Target, a bacterial anti-sigma regulatory factor (Ser/Thr protein kinase): MSLENFSHSEKKDFLVSSASLKDVRAFSRDVFEKFKIDEDLREELVLAIAEAAQNIVKHAYKDMPDTQDKMVVRISCNDDVLEISFFDKGKPVEKSKVKHRAIDDIKPGGLGTFFIQQIMDSINFEPGKEPWINNLVLTKKLKN

Starting design, a 63-residue minibinder: MEIAKVLLLKSEKTGDYYLIVFYFEGDELEAEVFELKKGDSNPNFSDLPPEIREKVEEYLRNR

Modelled complex:
């Protein structure tokens, strides 16, 4: 069997608003179709991205509900590693790498991050490079 | 309520189950958690409120 893994990258800006979340899902689905991601995994990834984008809207911009800021969603695949990056200018999030946790340990407010953890191999909150404040990075290894 | 995903996870502490229902409320994804008692070999769905049980069972049937 001969398979070629091409390096692919797509990005798009979205208004930081709940009204943009369906457009984020549509963009993600289109990109994953272009990357030929398996259909069942594709829909799980779309939901993980939607949850991550929703967290930016609701938490990083909690005190700025009328913002006109854009966030960037970048989806790339290189050598069977899918990387999804979010860039925003909201409230700074402390740098961290989210560790895998059992459901018994999840507090009520943590279900969104827990959901992303069920789908992705890593979740990493980074400070952004100027002009960005935050960079959230999700990764998934597609072939193991 | 439009169910987007259901997760069923076993508690390592008790052996009971957590059922997590993710659903869309307009444009936003929401979640609700139910703790289910362990049955003989599987989770006991009779512990769910009847209306939620019907929706979850319909979701699982249509997958």
């Amino acid at each position: 069997m001969s398979l070629e893994n091409f390096s692919h990258s797509e990005k798009k800006d979205f208004l930081v608003s709940s009204a943009s979340l369906k457009d984020v899902r549509a963009f993600s689905r289109d990109v994953f179709e272009k990357f030929k991601i398996d259909e069942d995994l594709r829909e799980e990834l779309v939901l993980a991205i939607a949850e991550a984008a929703q967290n930016i809207v609701k938490h990083a911009y909690k005190d700025m509900p009328d913002t006109q800021d854009k966030m960037v969603v970048r989806i790339s695949c290189n050598d069977d590693v899918l990387e999804i990056s979010f860039f925003d200018k909201g409230k700074p999030v402390e740098k961290s790498k989210v560790k895998h946790r059992a459901i018994d340990d999840i507090k009520p407010g943590g279900l969104g991050t827990f959901f992303i953890q069920q789908i992705m191999d890593s979740i990493n909150f980074e400070p952004g490079k100027e002009p960005w404040i935050n960079n959230l990075v999700l990764t998934k290894k597609l072939k193991n | 309520m439009e169910i987007a995903k259901v997760l069923l996870l076993k508690s390592e502490k008790t052996g009971d189950y957590y059922l997590i229902v993710f659903y869309f409320e307009g444009d936003e994804l929401e979640a609700e958690v139910f703790e289910l008692k362990k049955g003989d070999s599987n989770p006991n769905f009779s512990d769910l409120p009847p209306e939620i049980r019907e929706k979850v069972e319909e979701y699982l049937r249509n997958r």

The site is largely helical, and three binder strands cover its hydrophobic residues Leu47, Ile103, Leu111, Phe114 and Phe115. Binder Glu28 meets target Ser18 and Lys58, binder Lys5 pairs with target Glu44, and binder residues 11 to 13 hydrogen-bond to target Asp104. All structures and binding outcomes here are computed, not measured. Each mutant is made from, and compared with, the best design so far, called the reference.

## Mutant 1

Applied to the starting binder, p.Asp27Arg yields a looser predicted binder. The arginine rests against target Ser18 and Ala19, while neighbouring binder Glu28 loses packing. A positive charge near target Lys22 and Arg25 may be unfavourable.

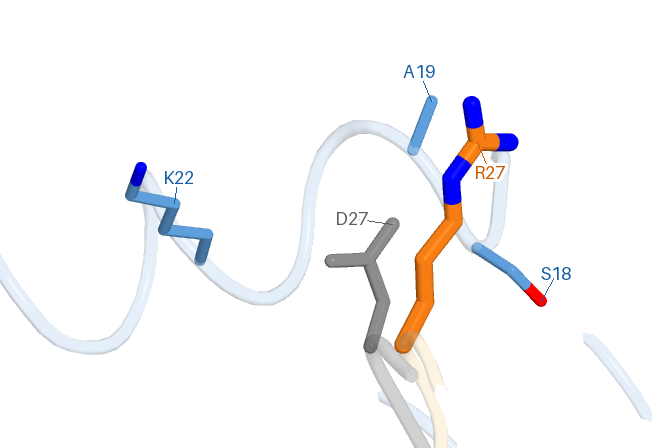
p.Asp27Arg, with the old side chain gray, the new one orange, and target Ser18, Ala19 and Lys22 blue. Dashes in these pictures mark polar contacts in a single prediction; the discussion ignores those that don't recur across predictions.

## Mutant 2

Together, p.Lys10Tyr, p.Ala31Met and p.Val33Phe seem to leave predicted binding about the same. Both enlarged side chains at 31 and 33 stay on target Leu111, adding Gly112 and Ile103 respectively. Lost hydrogen bonds to target Asp104 may offset that packing.

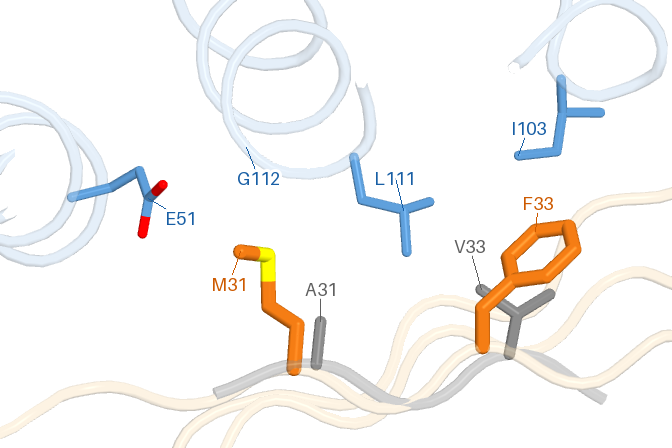
p.Ala31Met and p.Val33Phe with target Glu51, Ile103, Leu111 and Gly112.

## Mutant 3

In the model, p.Ala4Thr seems to hurt binding. Threonine touches target Leu47 as alanine does, so the contacts do not explain the loss.

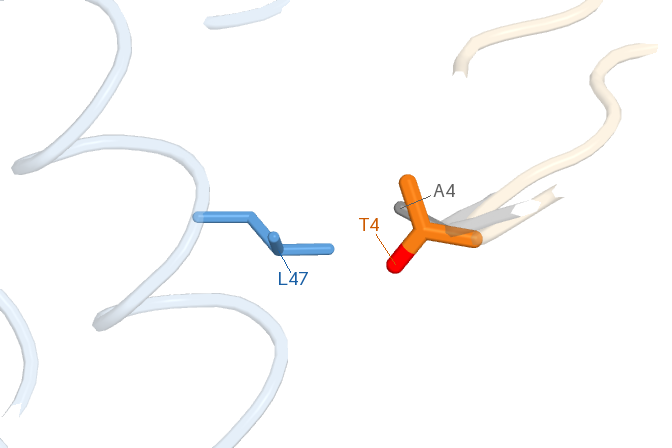
p.Ala4Thr beside target Leu47.

## Mutant 4

Modelled next is p.Val33Leu, which appears to enhance binding. Position 33 stays on target Leu111, which binder Phe22 now also reaches, suggesting a snugger hydrophobic fit around that residue. This mutant becomes the reference.

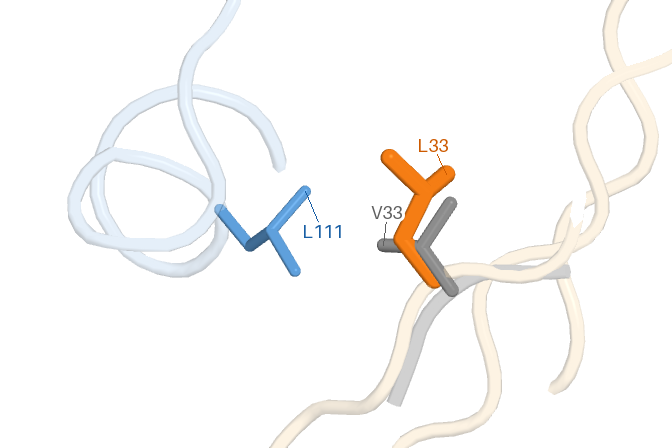
p.Val33Leu beside target Leu111.

## Mutant 5

Carrying p.Phe24Ile, p.Glu28Asp and p.Phe45Leu, the binder is predicted to attach more firmly. The smaller Ile24 gives up target Leu47, which binder Phe22 takes over, and binder Leu7 gains target Phe115. The shorter Asp28 keeps the hydrogen bond to target Ser18 and the salt bridge to Lys58, while position 45 makes no lasting contact. No replacement can be credited alone, and all three enter the reference.

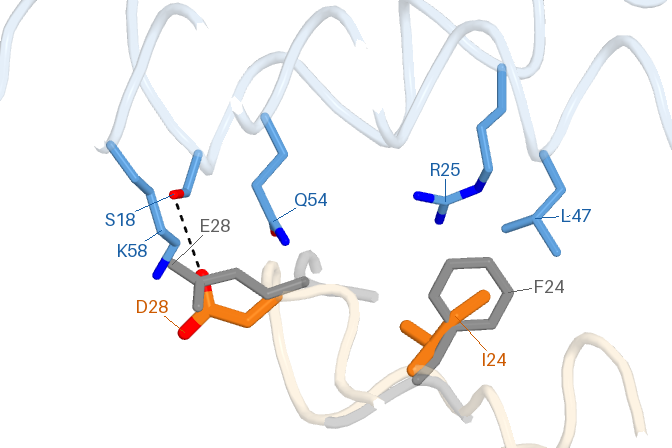
p.Glu28Asp and p.Phe24Ile with target Ser18, Arg25, Leu47 and Lys58.

## Mutant 6

The p.Glu12Lys, p.Asp28Asn and p.Leu33Asn mutant is expected to bind far less avidly than the reference. Position 12 keeps its backbone hydrogen bond, but neutral Asn28 loses the salt bridge to target Lys58, and Asn33 sets a polar amide against target Leu111. Either could contribute.

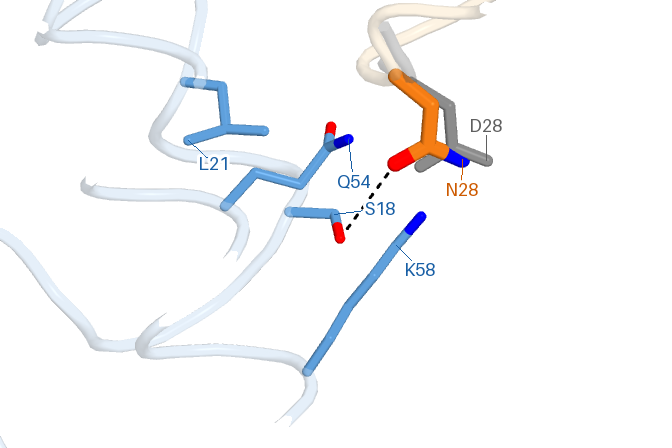
p.Asp28Asn with target Ser18, Leu21, Gln54 and Lys58.

## Mutant 7

Applying p.Lys5Gln, p.Tyr18Val and p.Asp28Gln yields a much looser predicted binder. Binder Val18 still touches target Ile103, but salt bridges to target Glu44, Lys58 and Asp105 disappear, as does the hydrogen bond to target Ser18. These combined polar losses are a plausible cause.

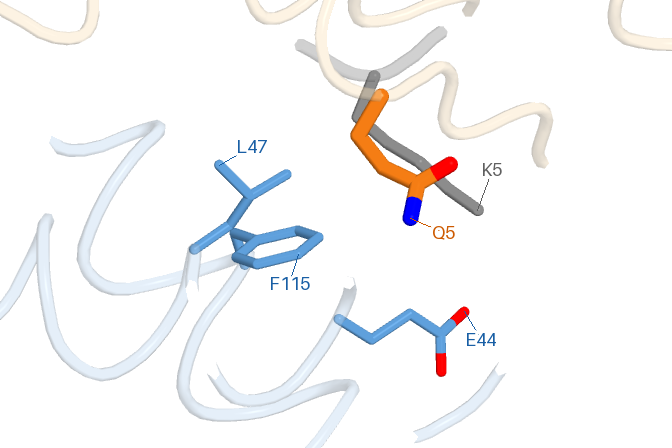
p.Lys5Gln with target Glu44, Leu47 and Phe115.

## Mutant 8

The combination of p.Lys13His, p.Tyr18Val and p.Ile20Met seems to hurt predicted binding severely. His13 loses the salt bridge to target Asp105, Val18 only grazes target Ile103, and Met20 keeps target Phe114 but releases Ile103 and Leu111. Thinner coverage of the hydrophobic patch probably contributes.

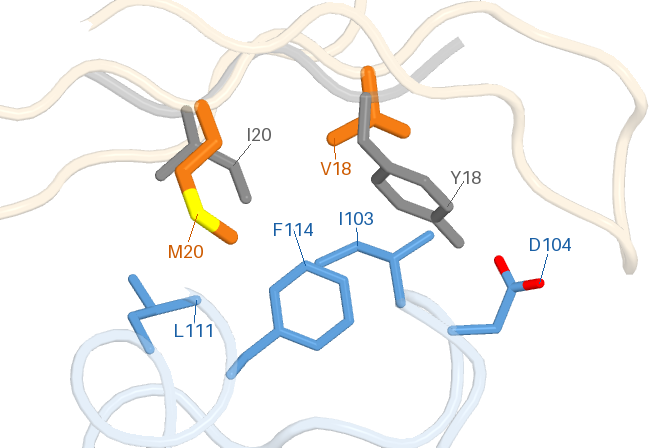
p.Ile20Met and p.Tyr18Val with target Ile103, Asp104, Leu111 and Phe114.

## Mutant 9

By computation, p.Asp16Asn, p.Asp28Glu and p.Ser41Lys seem to weaken binding. Glu28 retains both polar partners, and positions 16 and 41 have no stable target contact. Binder Leu7 and Phe22 lose hydrophobic contacts, which may matter, though the responsible replacement is unclear.

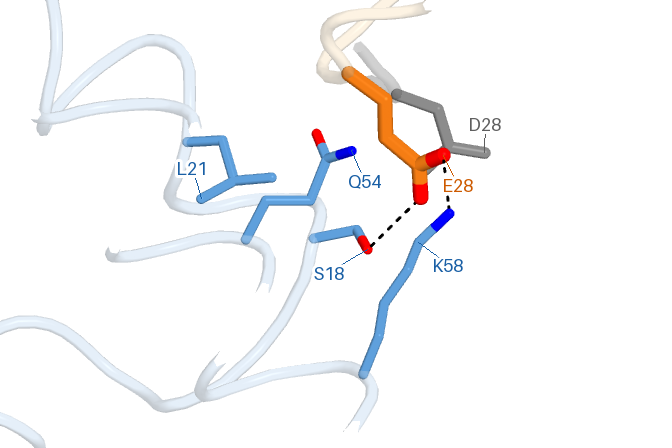
p.Asp28Glu with target Ser18, Leu21, Gln54 and Lys58.

## Mutant 10

Modelled here are p.Glu12His, p.Lys13Asn and p.Asp28Leu, which appear to impair binding. The loop keeps its backbone bonds to target Asp104 but loses its salt bridge. Leu28 lies against target Gln54 instead of bonding to Ser18 and Lys58, apparently a poor exchange in this polar region.

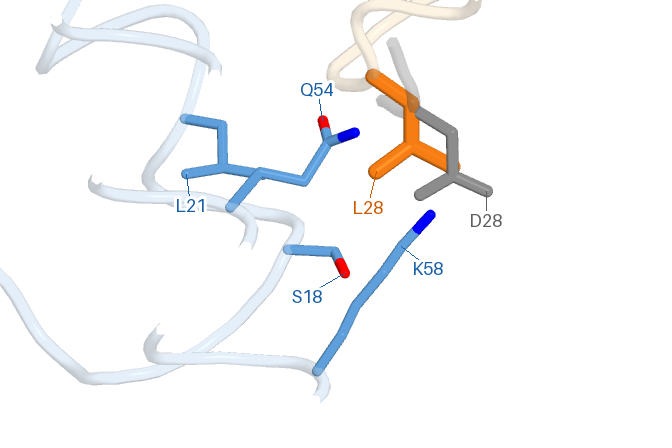
p.Asp28Leu with target Ser18, Leu21, Gln54 and Lys58.

## Mutant 11

With p.Lys10Trp, p.Lys13Arg and p.Leu29Asn, the binder is predicted to attach less firmly. Arg13 pairs with target Asp104, but the loop's backbone bonds to it vanish. Asn29 trades packing on target Leu47 for hydrogen bonds to target Arg25 and the Ala50 backbone, which may not repay the cost of burying an amide.

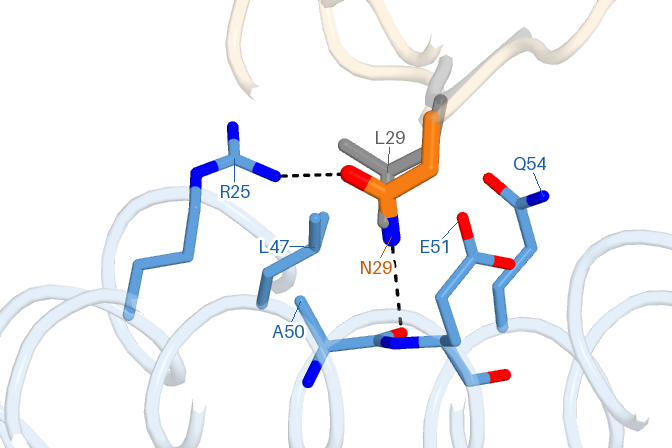
p.Leu29Asn with target Arg25, Leu47, Ala50, Glu51 and Gln54.

## Mutant 12

The p.Ala31Ser mutant is expected to bind less avidly than the reference. Both side chains touch target Leu111, so the contacts offer no clear explanation.

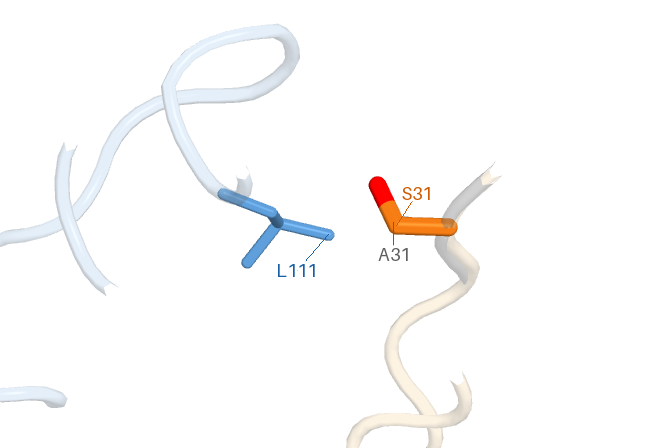
p.Ala31Ser beside target Leu111.

## Mutant 13

Introducing p.Lys5Tyr, p.Ala31Ser and p.Leu33Val yields a far looser predicted binder. Tyr5 replaces the salt bridge to target Glu44 with a hydrogen bond and packing. Ser31 and Val33, both near target Leu111, are each disfavoured in single comparisons, so tyrosine need not be the cause.

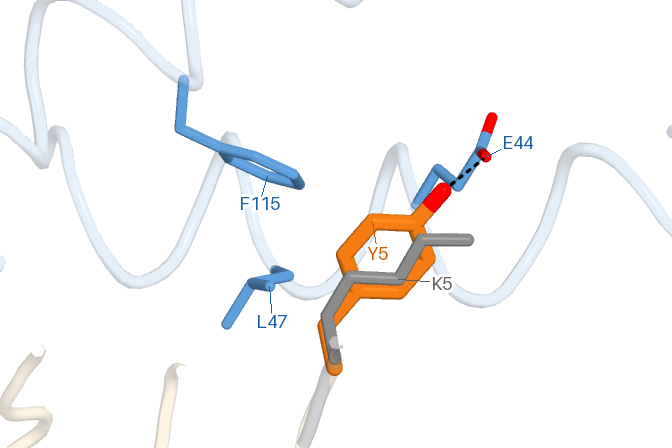
p.Lys5Tyr with target Glu44, Leu47 and Phe115.

## Mutant 14

The p.Lys5Asn, p.Tyr18Met and p.Leu33Met replacements seem to make no real difference to predicted binding. Asn5 loses the salt bridge to target Glu44 but gains target Leu47, while the methionines keep target Ile103 and Leu111 covered. That bridge thus appears dispensable when packing is maintained.

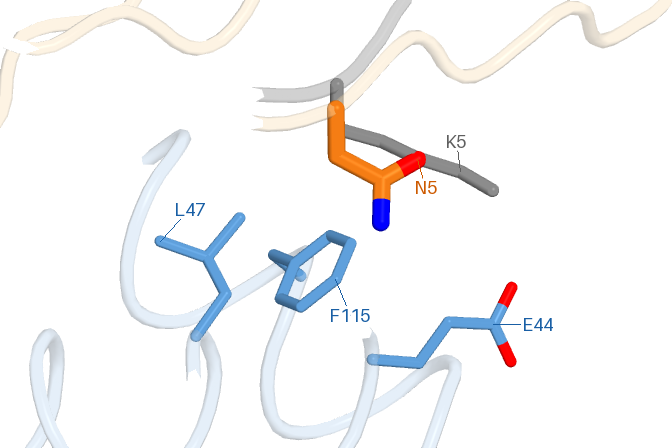
p.Lys5Asn with target Glu44, Leu47 and Phe115.

## Mutant 15

In the model, p.Ile24Asp, p.Asp27Glu and p.Leu29Ser seem to hurt binding greatly. The binder cannot be placed reliably, so its new contacts are unknown. Removing hydrophobic side chains may be responsible, since Leu29 of the reference lies against target Leu47, Ala50, Glu51 and Gln54.

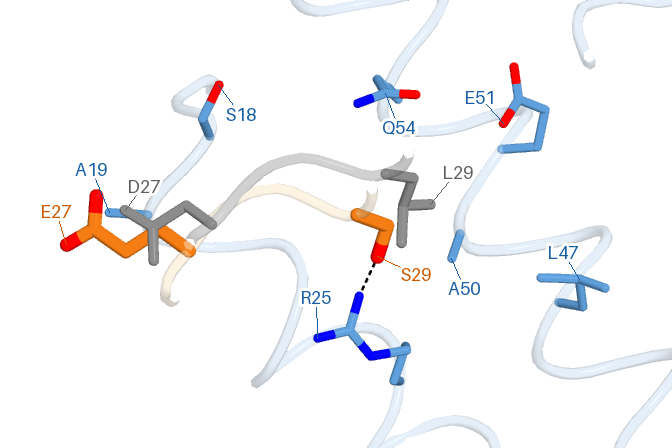
p.Leu29Ser and p.Asp27Glu with target Ser18, Ala19, Leu47 and Gln54.

## Mutant 16

Modelled in this case are p.Lys10Pro, p.Ala31Ser and p.Glu32Lys, which appear to enhance binding. Positions 10 and 32 only brush the target before and after, and Ser31 stays on target Leu111. Binder Tyr18 and Ile20 gain target Ile106, and binder Ile24 gains target Arg25, suggesting an indirect adjustment of fit. All three replacements enter the reference, although Ser31 alone is unfavourable.

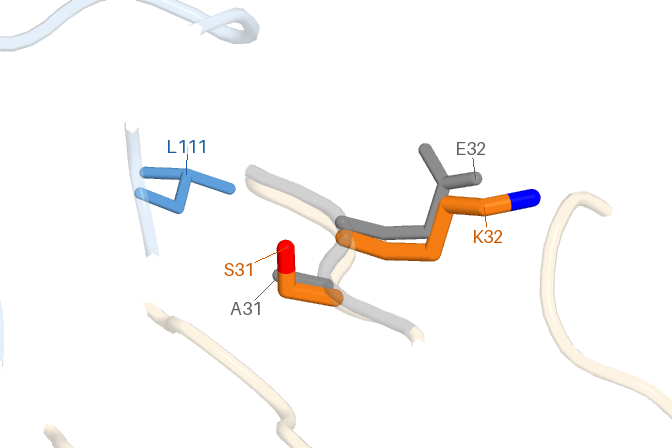
p.Ala31Ser and p.Glu32Lys beside target Leu111.

## Mutant 17

Carrying p.Ser11Arg, p.Asp28Ser and p.Leu33Met, the binder is predicted to attach far less firmly. Met33 preserves leucine's contacts, but binder positions 11, 12 and 18 lose hydrogen bonds to target Asp104, and Ser28 bonds to neither target Ser18 nor Lys58. Weakening both polar anchors probably explains the large loss.

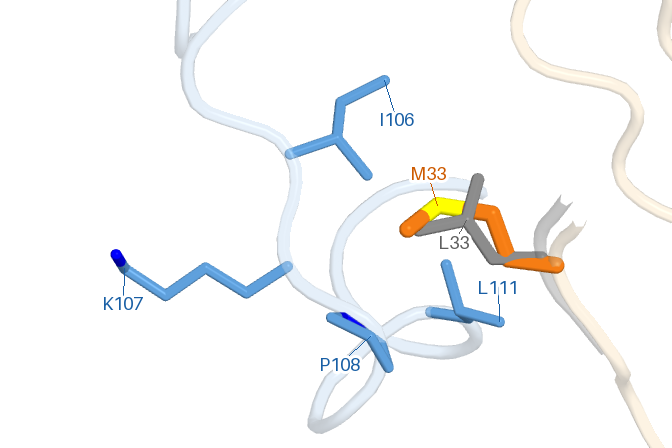
p.Leu33Met with target Ile106, Lys107, Pro108 and Leu111.

## What the predictions favour

The best design is mutant 16: MEIAKVLLLPSEKTGDYYLIVFYIEGDDLESKLFELKKGDSNPNLSDLPPEIREKVEEYLRNR

It carries p.Lys10Pro, p.Phe24Ile, p.Glu28Asp, p.Ala31Ser, p.Glu32Lys, p.Val33Leu and p.Phe45Leu. Its interface is confidently modelled, and its predicted binding is far better than that of the starting design.

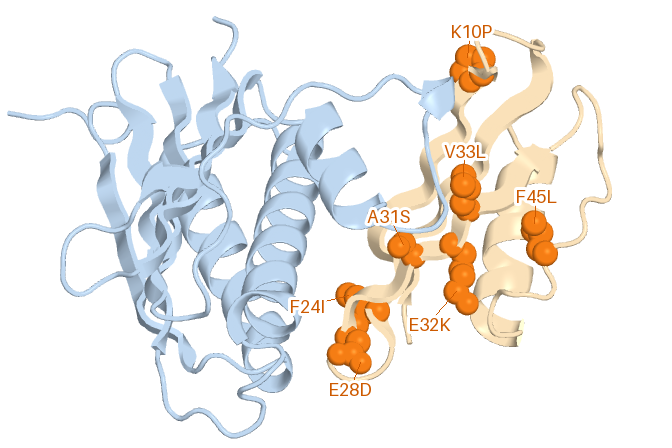
The whole final complex, with the target pale blue, the binder pale orange and side chains that differ from the start as orange spheres.

The predictions favour a hydrophobic strand face held between two polar anchors. Binder Leu7, Leu9, Tyr18, Ile20, Phe22 and Leu33 cover target Ile103, Ile106, Leu111, Phe114 and Phe115, while binder Leu29 lies along the helix bearing target Ala50 and Gln54. Single replacements support leucine over valine at 33, alanine over threonine at 4, and aspartate over arginine at 27.

The anchors are inferred from combined replacements. One is an acidic residue at binder position 28, facing target Ser18 and Lys58; every mutant lacking it fares worse. The other is binder Ser11 and the adjoining loop backbone, hydrogen-bonded to target Asp104. Salt bridges to target Glu44 and Asp105 appear less essential. The predictions disfavour combinations that shrink binder Tyr18 to valine or put polar side chains at 24, 29 or 33, and they favour serine at 31 only alongside Pro10 and Lys32.